Engineer: The target is an SGNH hydrolase-type esterase domain-containing protein from Neocallimastix californiae.

Target sequence: MSNNKIFYHKWNSNNSLFAFFIGHNDIKLIRRNNIEIDISSIINGLFNIINNLYDVGARNILILELLPVYIGPIKDTCYKNLKKEDILMFNNYIKINAKKFFNEHYNTNIIIYNTLERVENIIDNCNMFGFKNCTHAYRMVWRNRTENIRDYFWNNSHLSEKGNKILTNDIDNILWSLNKKKRN

Starting nanobody, numbered sequentially along the chain: QVQLAESGGGLVQAGGSLRLSCAASGRTSSLTLMGWFRQAPGKERDFVAGIELGNGATYYADSVKGRFTITRDNYKNTLYLQMDSLKPEDTAVYYCKGRESGGDSNSGRDVWGQGTLVTVSS

A model of the two together, with the target as the first chain:
């Protein structure tokens, strides 16, 4: 038997949130290799993990939808052959399986963050969010000392720190809103 | 059919303060995003500050962060820009911008005010 060491405070269903932001690499790898995407199998795997966490006491789940990487700055390299419909289908399967899981598991809370719609809105209103560039990645120009990463929504295939802050502030606000309703 | 009207511009000494107002009228319930931009002579129109009307989140250009504050009065349908510690570099025509939720796909509609001149003398 292994001698595991555990260093932290007690957790329980009332003080723990389990967050998931996964799936981009699965779709990227399948489309890069020109393999038929079985999104259902990927989502079943995710919810098997969530079910295992439920069995050991998890009750609060956050799932972030996939980024709209088909409009990202490296769509022609990293996400070659990826279609918008792949992302929409993946996100739809998340919603379907989350609803099923919620109906079948007592006292469970599931939050689905609409990453795709939010990011598309930020890109469409780029300058209103304080970015100068929402279509190109800072990594493509970082050796040019005339560019500032704080003007960019994308760093590379991932969001810039400033871009990520918008999403984390959204999630923080959602969590605070739910906490206020419980106190009332 | 949203109209925006700016006011509060004028001449002020460096280090001083001004408060700009942007009164929104018409179908203001369609607005989702509002902000301030400025244009100095011979330059492009630059972002100053923005606010999301649904959640109140604010955004600032780095050049004004800590000195300018954007706020909204929901009862008066008025957007404000409090400008403190003004510098000669802040001299520009200041424009109020609104973004309507579009009926056409995701090509929403931008609405601009006529602008108000702010002059900061050294």
């Amino acid at each position: 038997m292994s001698n595991n060491k555990i260093f932290y405070h007690k957790w329980n269903s009332n003080n723990s949130l389990f967050a998931f932001f996964i799936g981009h690499n699965d779709i990227k790898l399948i489309r890069r290799n020109n393999i038929e995407i079985d999104i259902s199998s990927i989502i079943n795997g995710l919810f098997n993990i969530i079910n295992n966490l439920y069995d050991v006491g998890a009750r609060n789940i956050l799932i972030l939808e996939l980024l709209p990487v088909y409009i990202g700055p490296i769509k022609d390299t990293c996400y070659k052959n990826l279609k918008k419909e792949d992302i929409l289908m993946f996100n739809n399967y998340i919603k379907i399986n989350a609803k099923k899981f919620f109906n079948e598991h007592y006292n469970t809370n599931i939050i689905i963050y609409n990453t795709l719609e939010r990011v598309e809105n930020i890109i469409d209103n780029c300058n209103m969010f304080g970015f100068k560039n929402c279509t190109h990645a800072y990594r493509m120009v970082w050796r040019n000392r005339t560019e500032n990463i704080r003007d960019y929504f994308w760093n590379n295939s991932h969001l810039s720190e400033k871009g990520n802050k918008i999403l984390t502030n959204d999630i923080d606000n959602i969590l605070w809103s739910l906490n206020k309703k419980k106190r009332n | 059919q949203v109209q925006l009207a700016e006011s509060g511009g004028g001449l002020v000494q460096a280090g001083g303060s001004l408060r700009l107002s942007c009164a929104a009228s018409g179908r203001t319930s369609s607005l989702t995003l509002m902000g301030w931009f400025r244009q100095a002579p011979g330059k492009e129109r630059d972002f100053v500050a923005g606010i999301e009307l649904g959640n109140g989140a604010t955004y600032y250009a780095d050049s004004v962060k800590g000195r300018f504050t954007i706020t909204r009065d929901n009862y008066k349908n008025t957007l404000y820009l409090q400008m403190d510690s003004l510098k000669p570099e802040d001299t520009a025509v200041y424009y109020c911008k609104g973004r309507e939720s579009g009926g056409d796909s995701n090509s929403g509609r931008d609405v601009w005010g006529q602008g108000t001149l702010v002059t900061v003398s050294s």

Analyst: All structures and outcomes here are computed predictions, and none is a measurement.

Engineer: The first trial is Gly50 to Val in the binder's CDR2, where the glycine only grazes the target's Met128. What happens?

Analyst: It ranks far worse, so the starting design remains the incumbent. The variant has no reliable predicted binding mode. Glycine has no side chain, and there may be no room here for a branched one.

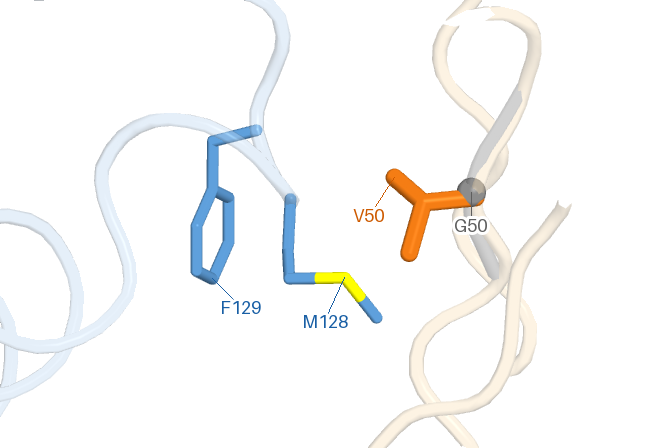
Gly50 to Val overlaid on the earlier pose near Met128 and Phe129, with the old residue gray, the new one orange and target residues blue. Only one of the repeated predictions is pictured each time, with dashes for its possible hydrogen bonds; some don't hold up in repeat predictions, and the text doesn't count them.

Engineer: In CDR1, Leu33 rests against the target's Asn125, Met128 and Phe129. What about Leu33 to Met?

Analyst: That ranks better and becomes the incumbent. Methionine keeps all three partners, and its flexible, unbranched chain may fit them more comfortably. Elsewhere, the binder's Tyr59 gains a hydrogen bond to the target's Arg118, its Arg99 gains one to the backbone of the target's Asp124, and its Gly108 backbone bonds to Asp124 too. The binder's Phe47 loses contact with the target's Asn127.

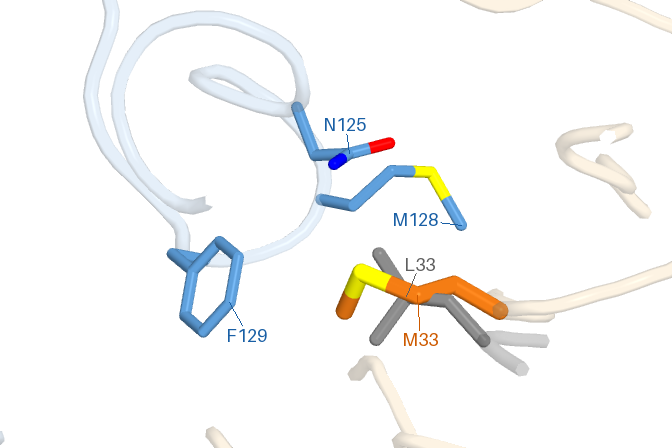
Leu33 to Met, with the target's Asn125, Met128 and Phe129.

Engineer: Asp104 in CDR3 has no lasting contact with the target. How does Asp104 to Ser fare?

Analyst: The mutation is predicted to be advantageous and is carried forward. Serine makes no stable contact either, and the binder's Gly108 loses its hydrogen bond, so the contacts don't explain the gain. Removing a negative charge may suit a loop that approaches the target's acidic Asp124.

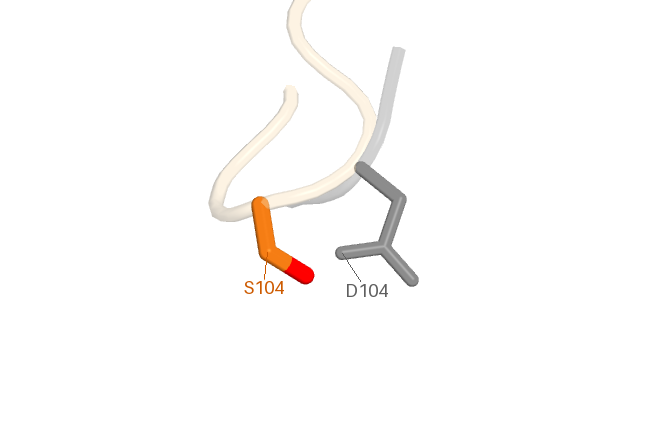
Asp104 to Ser, with the old binder overlaid on the new pose and no target residue near enough to draw.

Engineer: Glu52 in CDR2 forms a salt bridge with the target's Arg118 and lies against Phe129. What does Glu52 to Gln do?

Analyst: It is predicted to be severely damaging, and the incumbent stays. No dependable pose emerges. Glutamine has nearly the shape of glutamate but is neutral, which suggests that the charge pairing with Arg118 matters.

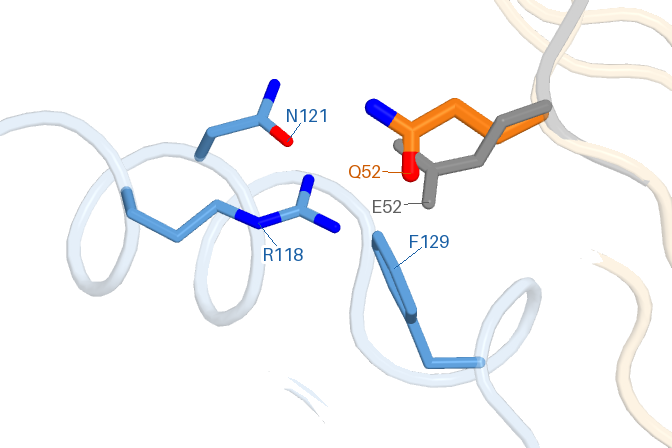
Glu52 to Gln overlaid on the earlier pose, with the target's Arg118, Asn121 and Phe129.

Engineer: Also in CDR2, Tyr59 packs against the target's Phe129 and Ile166. What comes of Tyr59 to Gln?

Analyst: This ranks much worse and is dropped. The complex can't be placed with confidence. A flexible polar amide is probably a poor substitute for a broad ring against those two hydrophobic side chains.

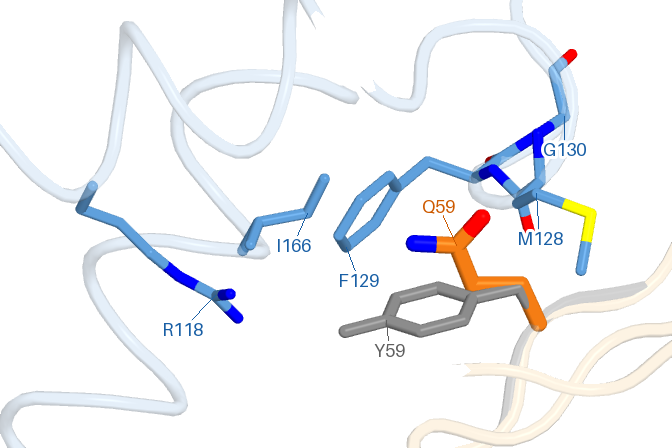
Tyr59 to Gln overlaid on the earlier pose, with the target's Arg118, Phe129 and Ile166 among those drawn.

Engineer: Back in CDR3, Ser105 makes no consistent target contact. What about Ser105 to Arg?

Analyst: It ranks better, giving a new incumbent that also carries Met33 and Ser104. The arginine lies against the target's Glu120 and forms salt bridges with both Glu120 and Asp124. The binder's Arg99 also gains packing on the target's Met128, and its Asn106 backbone hydrogen-bonds to Asp124. A long, positive side chain likely helps by reaching an acidic patch that serine left unused.

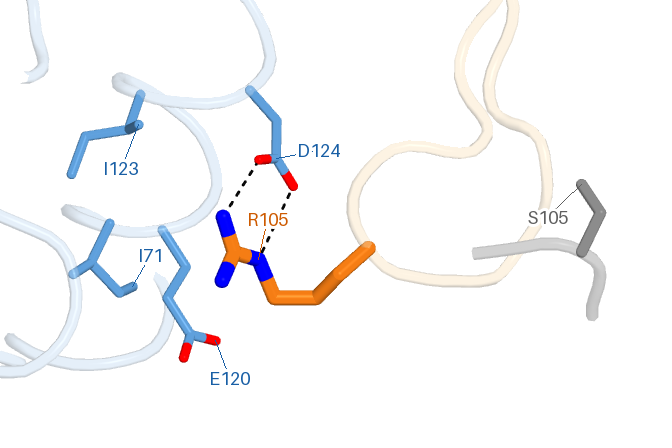
Ser105 to Arg, with the old binder overlaid on the new pose beside the target's Ile71, Glu120, Ile123 and Asp124.

Engineer: In this incumbent, the binder's Tyr59 hydrogen-bonds to Arg118 as well as touching Phe129 and Ile166. How does Tyr59 to Pro compare?

Analyst: Far worse, so tyrosine stays. Proline still touches Phe129 but loses Arg118 and Ile166. The binder's Phe47 also comes away from Phe129, although its Arg105 adds packing on Asp124. Proline's small ring probably can't span the patch, and its lack of a backbone NH may disturb the strand.

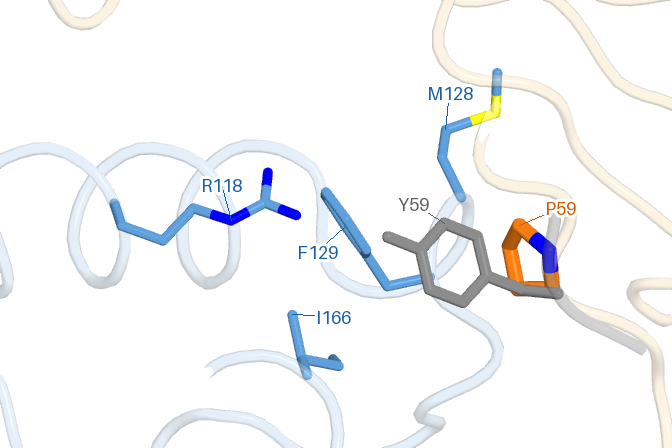
Tyr59 to Pro, with the target's Arg118, Met128, Phe129 and Ile166.

Engineer: And Tyr59 to Phe, starting from those same three contacts?

Analyst: That is predicted to be tolerated, ranking about level, and the incumbent holds. Phenylalanine keeps the packing on Phe129 and Ile166 but has no hydroxyl to bond to Arg118. The binder's Arg99 also stops packing against the target's Asn125. Since the ranking hardly moves, the aromatic ring seems to matter more than the hydrogen bond.

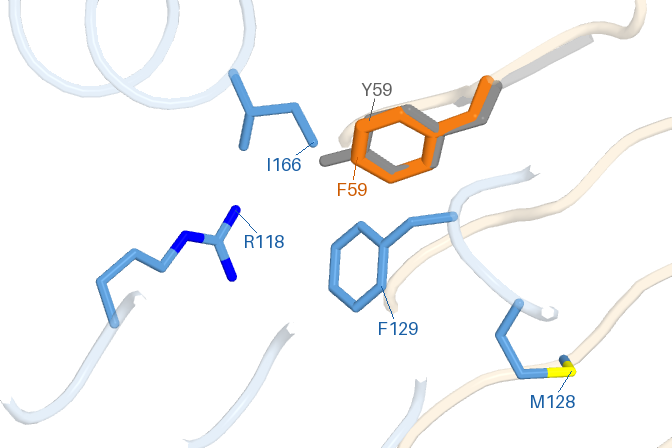
Tyr59 to Phe, with the target's Arg118, Met128, Phe129 and Ile166.

Engineer: The binder's Met34, in CDR1, just brushes the target's Met128. What is the effect of Met34 to Ile?

Analyst: The ranking is essentially unchanged, and methionine is retained. Isoleucine makes the same marginal contact, while the binder's Arg99 loses its packing on Met128. This position usually points into a nanobody's core, where another hydrophobic residue could plausibly do the same job.

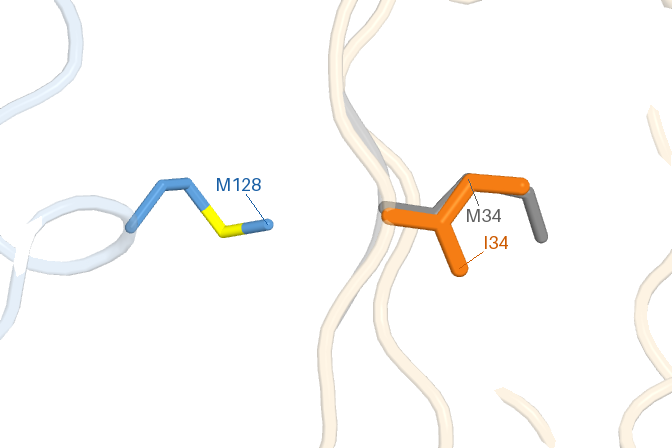
Met34 to Ile, with the target's Met128.

Engineer: What if the binder's Glu52, which pairs with Arg118 and touches Phe129, is made hydrophobic by Glu52 to Leu?

Analyst: The design ranks far worse and is set aside. Its position on the target becomes uncertain. Leucine could in principle pack against Phe129, but that apparently can't make up for losing the negative charge beside Arg118.

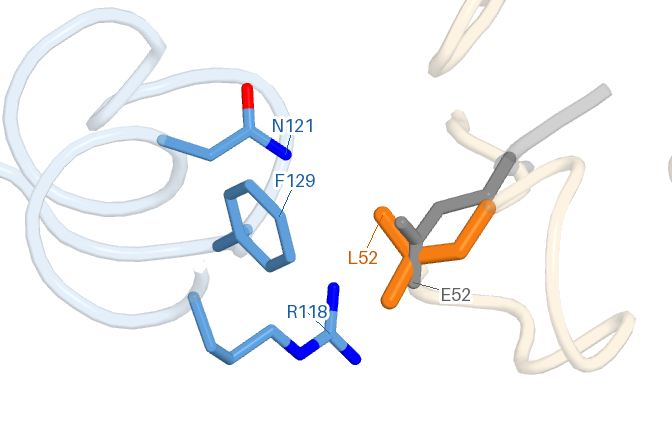
Glu52 to Leu, with the target's Arg118, Asn121 and Phe129.

Engineer: How about Met34 to Glu, at the binder position that only skims Met128?

Analyst: Heavy damage is predicted, so the incumbent stands. There is no trustworthy pose to inspect. With isoleucine tolerated, the likely problem is burying a charge in the binder's core, which could unsettle neighbouring Met33. A residue can matter even when it hardly meets the target.

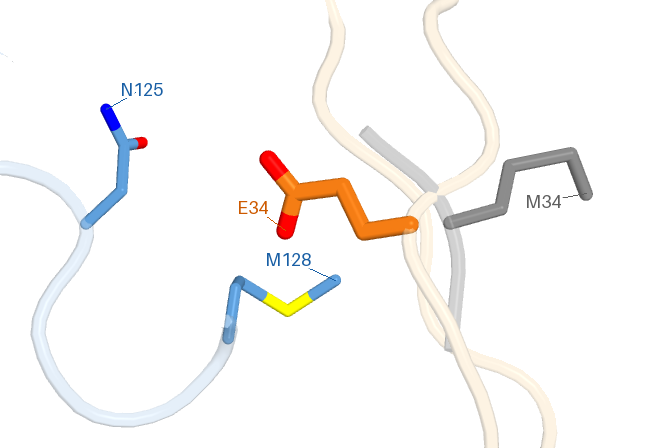
Met34 to Glu overlaid on the earlier pose, with the target's Asn125 and Met128.

Engineer: Take Tyr59 to Val. The binder's tyrosine bonds to Arg118 and covers Phe129 and Ile166. Where does valine rank?

Analyst: Far below the incumbent, which is kept. The prediction settles on no clear complex. Valine is hydrophobic but short, so hydrophobicity alone seems insufficient. Of the replacements tried here, only the aromatic one holds up.

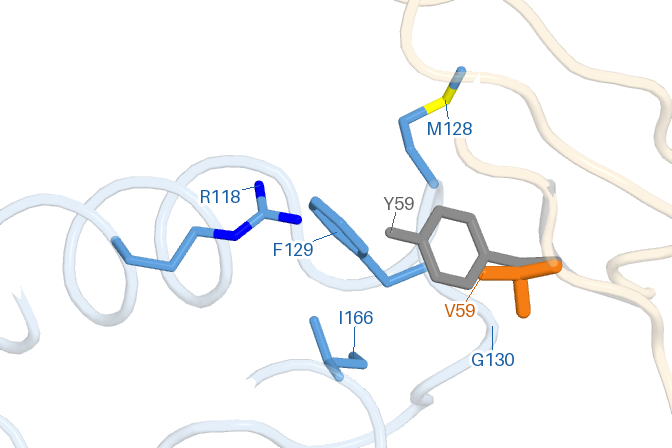
Tyr59 to Val overlaid on the earlier pose, with the target's Arg118, Phe129 and Ile166 among those drawn.

Engineer: Glu52 to Arg reverses the charge of the binder residue that meets Arg118 and Phe129. What is the result?

Analyst: It is predicted to be strongly damaging and is not adopted. No convincing arrangement is found. Arginine would put a bulky positive group beside the target's own Arg118, probably turning attraction into repulsion.

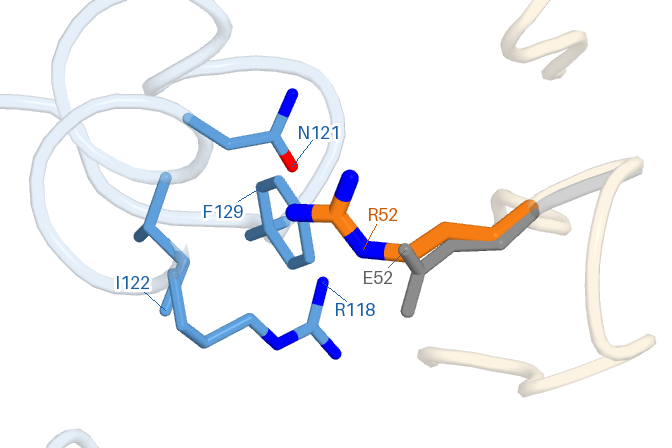
Glu52 to Arg overlaid on the earlier pose, with the target's Arg118, Asn121, Ile122 and Phe129.

Engineer: And Glu52 to His, in place of that same salt bridge and Phe129 contact?

Analyst: Histidine also ranks far worse, leaving the incumbent in place. Again the pose is unreliable. Its ring can form hydrogen bonds and stack on aromatics, but like glutamine, leucine and arginine it offers no negative charge, which is the simplest explanation for all four results.

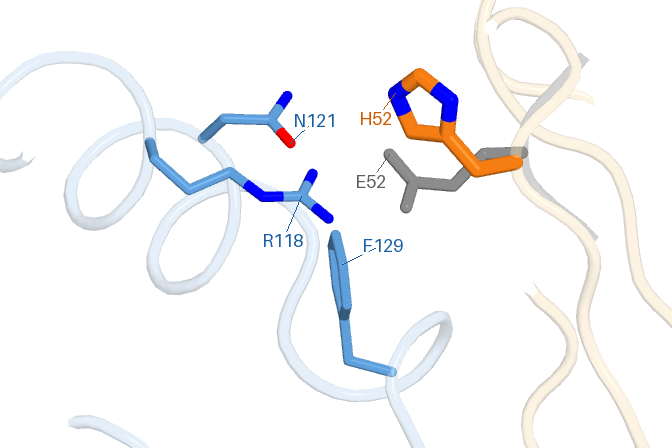
Glu52 to His, with the target's Arg118, Asn121 and Phe129.

Engineer: Asn55 in CDR2 makes only glancing contact with the target's Arg118. What does Asn55 to Thr change?

Analyst: It ranks about the same, so asparagine stays. Threonine has no persistent target contact, which suggests that the light touch on Arg118 contributes little.

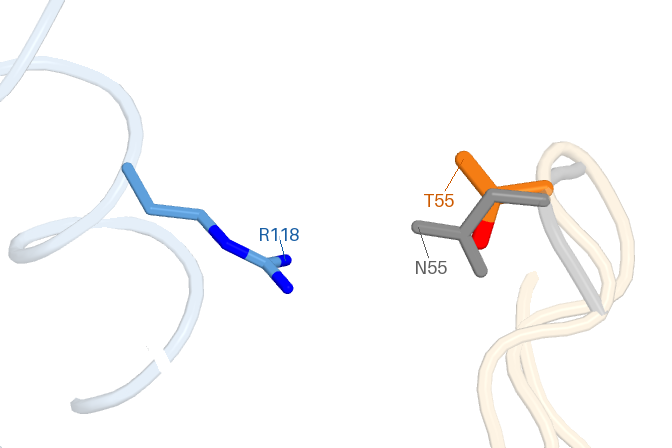
Asn55 to Thr, with the target's Arg118.

Engineer: Which design is best overall?

Analyst: The one combining Leu33 to Met, Asp104 to Ser and Ser105 to Arg. It ranks far better than the start, and its interface is predicted with confidence.

Final sequence: QVQLAESGGGLVQAGGSLRLSCAASGRTSSLTMMGWFRQAPGKERDFVAGIELGNGATYYADSVKGRFTITRDNYKNTLYLQMDSLKPEDTAVYYCKGRESGGSRNSGRDVWGQGTLVTVSS

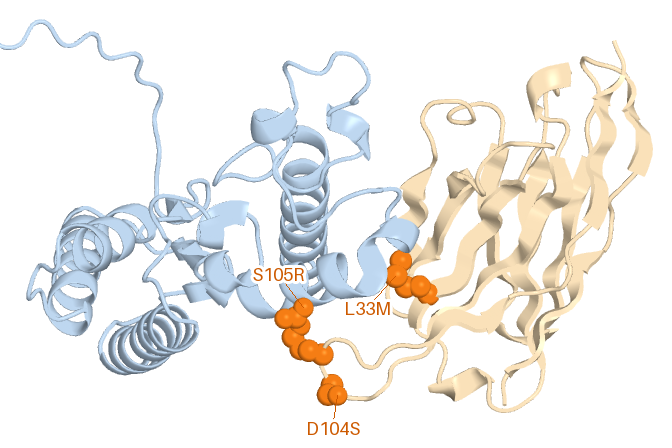
The whole final complex, with the target pale blue, the binder pale orange and the side chains that differ from the start as orange spheres.

Engineer: So what does this target want from a binder?

Analyst: The predictions favor hydrophobic cover for the target's Met128 and Phe129, with complementary charges around it. On the binder, that means methionine rather than leucine at 33, an aromatic ring at 59 against Phe129 and Ile166, and room left by glycine at 50. Glu52 supplies a negative charge for the target's Arg118, and Arg105 a positive one for Glu120 and Asp124. Serine is preferred to aspartate at 104, for less clear reasons.

The binder's Phe37, Phe47, Lys97 and Arg99 also contact the target's Met128 and its neighbours, and its Asp62 pairs with the target's Arg150, but no trial mutates them, so their importance is untested.

The predictions argue against valine at binder position 50, losing the negative charge at 52, losing the aromatic ring at 59, and putting glutamate at 34, which appears to need a hydrophobic side chain.